# Swaps in a minibinder against a Catenibacterium DUF5055 protein

The target was a DUF5055 domain-containing protein from Catenibacterium.

Target sequence: MEKTNSTTIKFAYEGKNYELGYTREIVGKMVGEGFEIEKAAKNPLDAIYELFINSFEMNHQDTDIDTREKILKNLGNKEHLFAVLVEMFSEPIEFLGEPEKNAIEWTV

Starting binder sequence: SEEEEEKPMLIQFAVDSVIFLKEIRKTRAFLAKKPDLDDEFDEAKEIMDEVREIKKAVLKLEGIRKEIKKFKRLQKRFERLLKKIEKKLQ

Structure prediction before any mutation:
Amino acid sequence: MEKTNSTTIKFAYEGKNYELGYTREIVGKMVGEGFEIEKAAKNPLDAIYELFINSFEMNHQDTDIDTREKILKNLGNKEHLFAVLVEMFSEPIEFLGEPEKNAIEWTV
Amino acid sequence: SEEEEEKPMLIQFAVDSVIFLKEIRKTRAFLAKKPDLDDEFDEAKEIMDEVREIKKAVLKLEGIRKEIKKFKRLQKRFERLLKKIEKKLQ
Repeated sequence: MEKTNSTTIKFAYEGKNYELGYTREIVGKMVGEGFEIEKAAKNPLDAIYELFINSFEMNHQDTDIDTREKILKNLGNKEHLFAVLVEMFSEPIEFLGEPEKNAIEWTV
Repeated sequence: SEEEEEKPMLIQFAVDSVIFLKEIRKTRAFLAKKPDLDDEFDEAKEIMDEVREIKKAVLKLEGIRKEIKKFKRLQKRFERLLKKIEKKLQ
């Protein structure tokens, strides 16, 4: 399968290279736990935090929460960061494709 | 400064565009079941595609104000499409 969530955020911090992103599985878990992007404009700090912390799960599951928070405090241009994270989060949802006219009916 | 004014625009646009695409997708799912509304089904797809192009430009910080104006015009275009759909279903 082609990498369907190809947009990533890349940086170096304290000698380590990071590549943050989302997979369909990560987005599904966040939605299942109650994350709603629609509320982000009213509570952007909570939304930025949730989006950012979970973006490590793609490649950096072993990075502890305290380190993720320290990186968040030190990253610049947080409003651009938020916009990019929202876009990255939305990409795996489109994996399911678009509605089709006259969809094939199926049975068990 | 200009940068400070643009920051609220980016957050609001990012959220608004996700919500808008979800609403269009729901509308297209509804239209997929209506054989007499193929033109409206296709127009909703065109609007979605134009929104995606706007998102690409805005995330690269290219022409943000111009692109957000295009986005708002697409929202009004979709509102007109919804009224057209409603009228045909009466």

All structures and binding effects described here were computed, and only experiments could confirm them.

## 1. L21T and L61I

Binder L21, in helix 1, grazed target E94, while the loop residue L61 rested against target H80. The predicted change in binding for this pair was a decrease, so the starting design remained the baseline. The candidate could not be placed reliably on the target, leaving no contacts to show which swap was responsible.

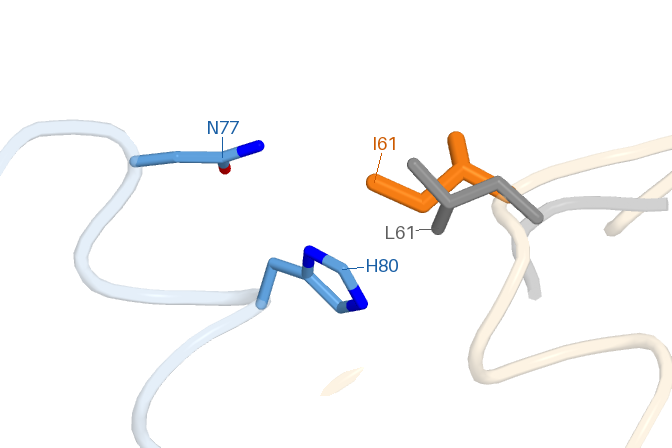
L61I near target N77 and H80, with the old side chain in gray, the new one in orange and target residues in blue. Each close-up shows one of several predicted models, with close polar atoms joined by dashes; the discussion ignores those that don't recur across predictions.

## 2. V15T and R52P

Binder V15, in helix 1, lightly touched target I37, E38, A40 and A41, and R52, in helix 2, formed salt bridges with target E94 and E98. In summary, the prediction was a large setback, and both swaps were dropped. No dependable pose emerged. Proline removed a positive charge and may have disrupted helix 2, though its effect was not separated from that of V15T.

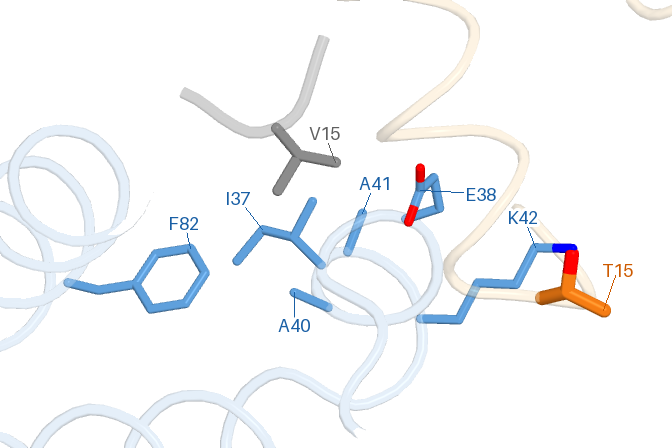
V15T laid onto the earlier design's pose, among target I37, E38, A40, A41, K42 and F82.

## 3. A32I and L59Q

Binder A32, late in helix 1, brushed target E100 and K101. L59, in helix 2, lay against target V84 and E87 and made a backbone hydrogen bond to H80. With both swaps, affinity was expected to hold roughly steady, and the baseline stood. I32 met target P99, while Q59 kept the backbone bond but lost leucine's packing. Neighbouring contacts also shifted, so gains and losses may have cancelled.

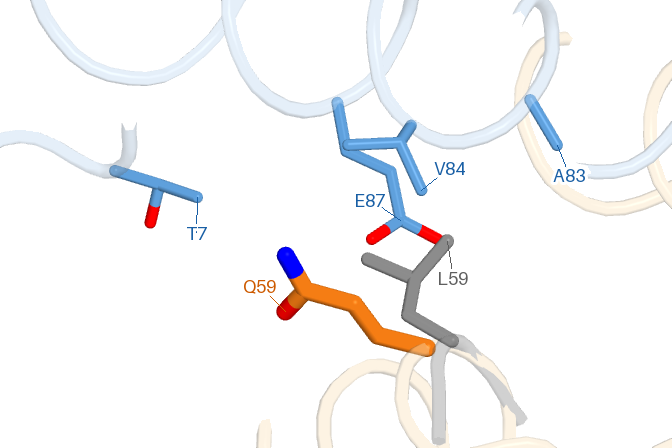
L59Q beside target T7, A83, V84 and E87.

## 4. R52K

Binder R52 paired with both target E94 and E98. Placed in the baseline, R52K left predicted binding about where it was and was not kept. Lysine bridged only to E98, which suggested that a positive charge near that glutamate was sufficient.

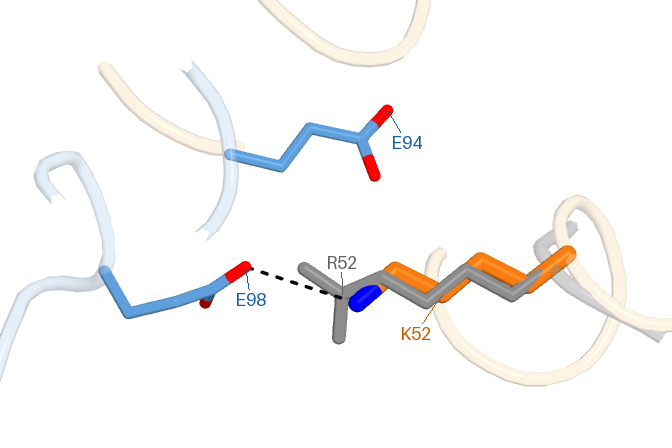
R52K with target E94 and E98.

## 5. A32R

Binder A32 made only glancing contact with the target loop at E100 and K101. The A32R variant came out near parity in predicted affinity and was set aside. Arginine leaned on target E100, hydrogen-bonded to its backbone and added a backbone bond to K101, while binder K34 lost its own bond to K101. The new bonds may have been worth little more than the one given up.

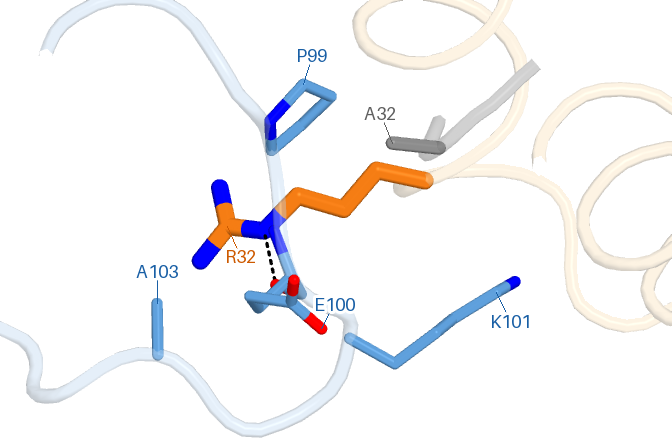
A32R alongside target P99, E100, K101 and A103.

## 6. V18H

Binder V18, midway along helix 1, sat against target I37 and S90. The computed change in binding for V18H was essentially none, and valine stayed. Histidine still met I37 and hydrogen-bonded to S90, a bond that perhaps only repaid the cost of taking polar groups out of water.

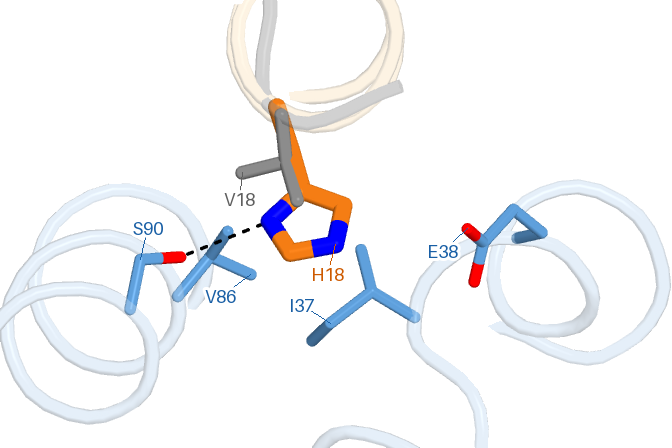
V18H among target I37, E38, V86 and S90.

## 7. V15P

Binder V15 only skimmed target I37, E38, A40 and A41. The prediction for V15P amounted to an improvement, and this candidate became the baseline. Proline nestled against target A41 and F82, and binder I11 gained contact with target P44. Although proline often destabilizes helices, its compact ring apparently let helix 1 seat more closely on this nonpolar patch.

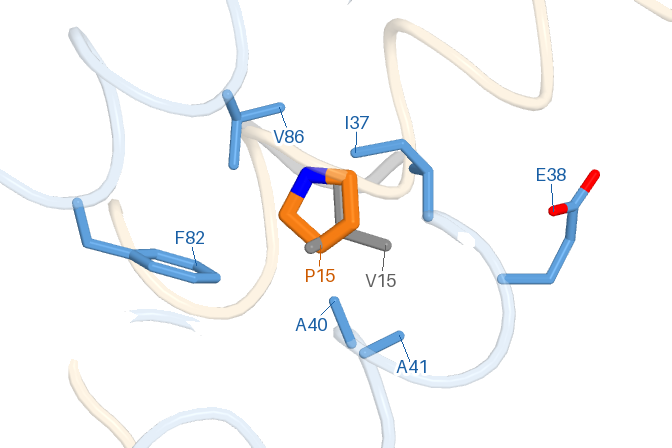
V15P with target I37, E38, A40, A41, F82 and V86.

## 8. L10M and A14I

In binder helix 1, L10 lay against target E79 and H80, and A14 against target A83 and V86. With the binder carrying both swaps, affinity was predicted to fall sharply, and neither was retained. The complex could not be modelled with confidence. Branched isoleucine may have crowded a space suited to alanine, but the methionine could also have contributed.

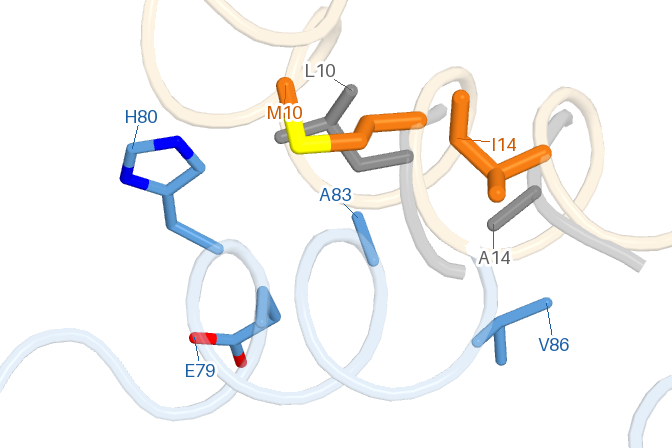
L10M and A14I facing target E79, H80, A83 and V86.

## 9. I11A and K34A

Binder I11, in helix 1, contacted target P44, E79 and F82, and the loop residue K34 made a backbone hydrogen bond to target K101. Introduced into the baseline, the two alanines left modelled binding about the same and were not carried forward. A11 reached only F82, and A34 scarcely met K101. The lost contacts did not explain why so little changed.

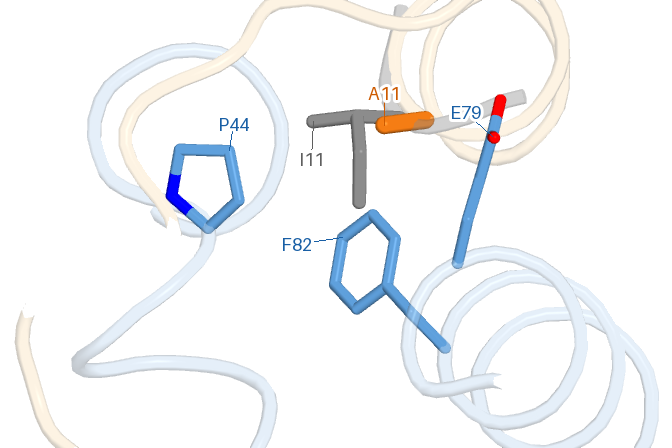
I11A near target P44, E79 and F82.

## 10. R52Q and L61V

In this baseline, binder R52 bridged to target E98, and L61 rested on target H80. The double variant gave a predicted affinity loss and was discarded. V61 still met H80, but Q52 held no lasting contact. The missing salt bridge seemed the likelier cause, although the smaller side chain at 61 could not be excluded.

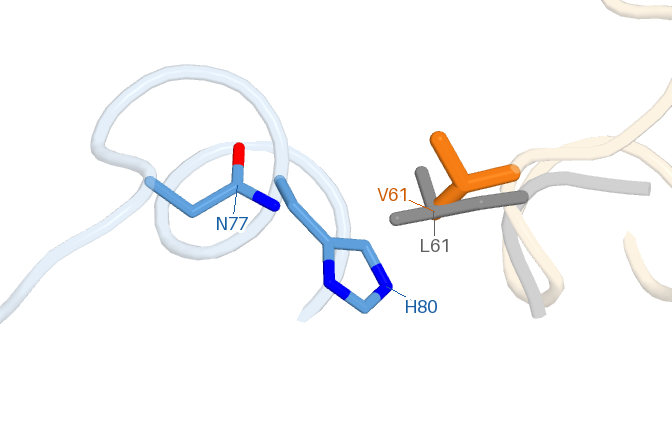
L61V beside target N77 and H80.

## 11. L10N

Binder L10 lay across target E79 and H80. The predicted change in binding for L10N was a large decrease, so leucine was retained. No trustworthy pose was found. This lone swap marked position 10 as sensitive, probably because short, polar asparagine could not replace leucine's hydrophobic contact with the target helix.

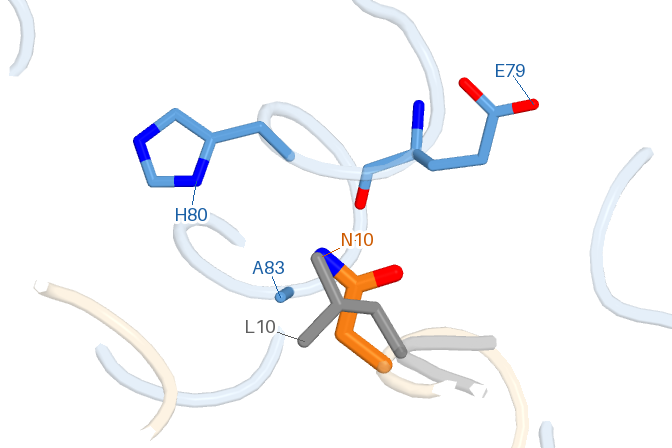
L10N with target E79, H80 and A83.

## 12. F41W

Binder F41, in helix 2, lay along target P99, E100 and K101. Overall, F41W was a predicted improvement and joined the baseline. Tryptophan touched the same residues, while binder A29 lost contact with P99. The broader ring may have covered the target loop better, but the contacts alone did not account for the gain.

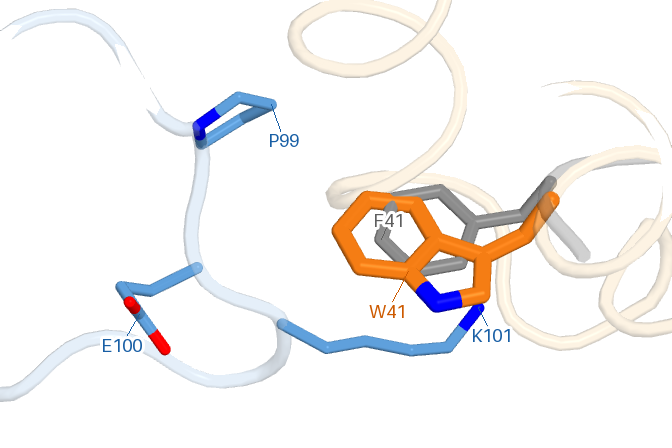
F41W against target P99, E100 and K101.

## 13. K22R and A32S

In binder helix 1, K22 formed a salt bridge with target E38, and A32 now pressed on target K101. With both swaps in the binder, affinity was expected to rise, and the pair entered the baseline. R22 kept the bridge, while S32 only brushed target E100 and K101. Arginine's guanidinium group may have paired better with the carboxylate, but neither swap was tested alone.

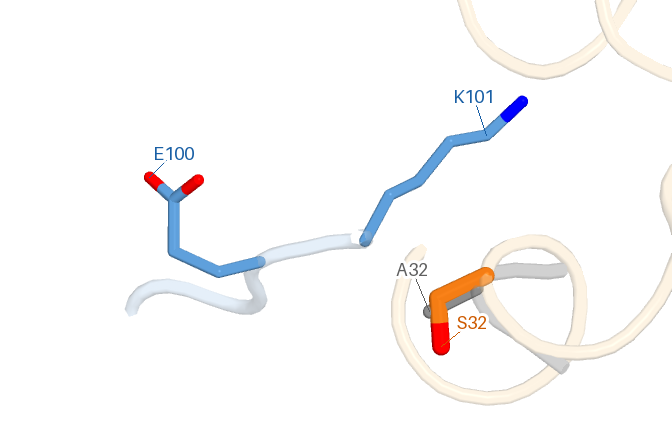
A32S next to target E100 and K101.

## 14. L10Y and K55H

Binder L10 contacted target E79 and H80, with a backbone hydrogen bond to E79. K55, in helix 2, bridged to target E87. Placed in the baseline, these swaps shifted predicted binding very unfavorably and were rejected. Y10 touched target E79, H80 and A83 without the backbone bond, and H55 met E87 without a salt bridge. Binder L59 lost target H80, A83 and E87 and met target T7, while binder V58 took up a backbone bond to H80. The bulky ring, the lost charge or both may have displaced helix 2.

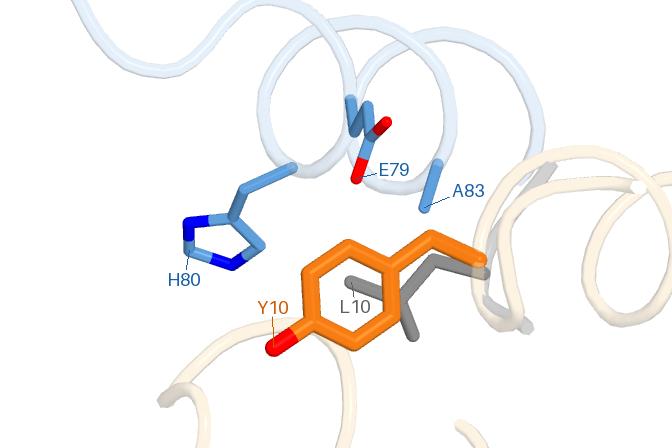
L10Y beside target E79, H80 and A83.

## 15. R22M and W41F

Binder R22 paired with target E38, and W41 covered target P99, E100 and K101. This variant showed a loss of predicted affinity, so the baseline kept R22 and W41. Uncharged M22 hardly reached E38, whereas F41 touched the same loop residues as before. Candidate 12 had already favored tryptophan over phenylalanine, and losing the salt bridge plausibly added to the cost.

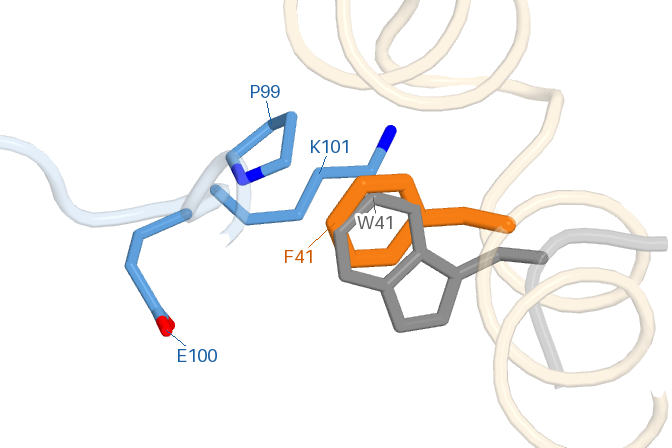
W41F along target P99, E100 and K101.

## 16. R52E

Binder R52 still held its salt bridge to target E98. The computed change in binding for R52E was a steep decrease, and arginine stayed. E52 lost the bridge and put a negative charge near target E94, although binder R25 gained a bridge to E94. Charge offered a consistent reading of this position: lysine was tolerated, glutamate was not, and both candidates with an uncharged residue here fared worse.

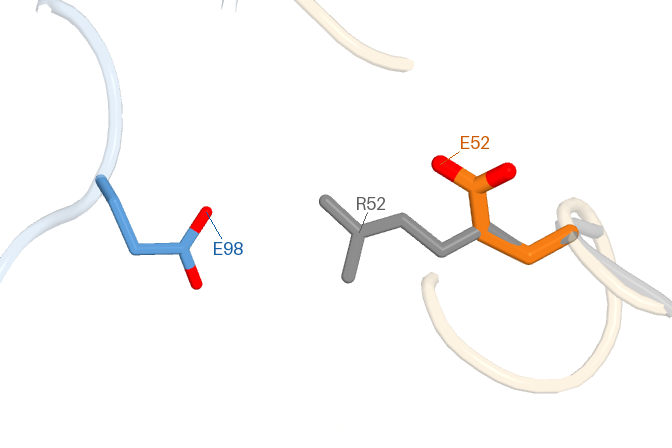
R52E near target E98.

## 17. P8R and R73K

Binder P8, early in helix 1, touched target E79, while R73, in helix 3, had no persistent target contact. The variant gave a predicted affinity gain and became the baseline. Neither new side chain held on to the target, though binder K7 gained contact with E79. The contacts explained little, but removing proline may have eased the helix, or the added charge may have suited the acidic surface.

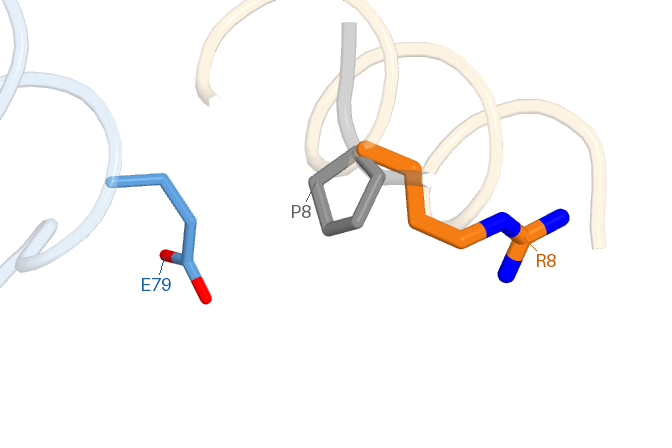
P8R beside target E79.

## The final design and what the target favored

Candidate 17 was the best design overall, carrying P8R, V15P, K22R, A32S, F41W and R73K. Its predicted binding was far better than that of the start, and its interface was modelled with confidence.

Final binder sequence: SEEEEEKRMLIQFAPDSVIFLREIRKTRAFLSKKPDLDDEWDEAKEIMDEVREIKKAVLKLEGIRKEIKKFKKLQKRFERLLKKIEKKLQ

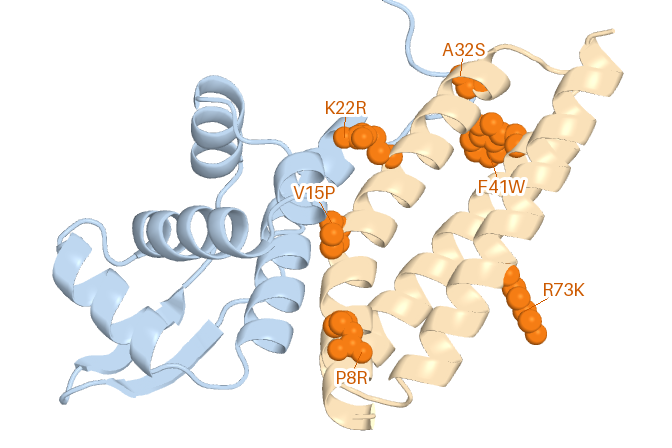
The whole final complex, with the target in pale blue, the binder in pale orange and side chains that differ from the start as orange spheres.

The predictions favored a closely fitting nonpolar face on binder helix 1: leucine at 10 against target E79, H80 and A83, proline at 15 against target A40, A41 and F82, and probably a small residue at 14. On helix 2 they preferred tryptophan to phenylalanine at 41, beside target K101. Binder L59 and L61 added contacts around target H80, though neither was swapped alone. Binder positions 11, 18, 32 and 34 appeared more forgiving.

Around this core, the predictions favored positive side chains facing target glutamates. The clearest case was arginine or lysine at binder 52 opposite E98, with support from paired swaps for arginine at 22 opposite E38 and lysine at 55 opposite E87. They argued against a negative charge at 52 or a short polar residue at 10 and, less certainly, against extra bulk at 10 or 14 and giving up those salt bridges.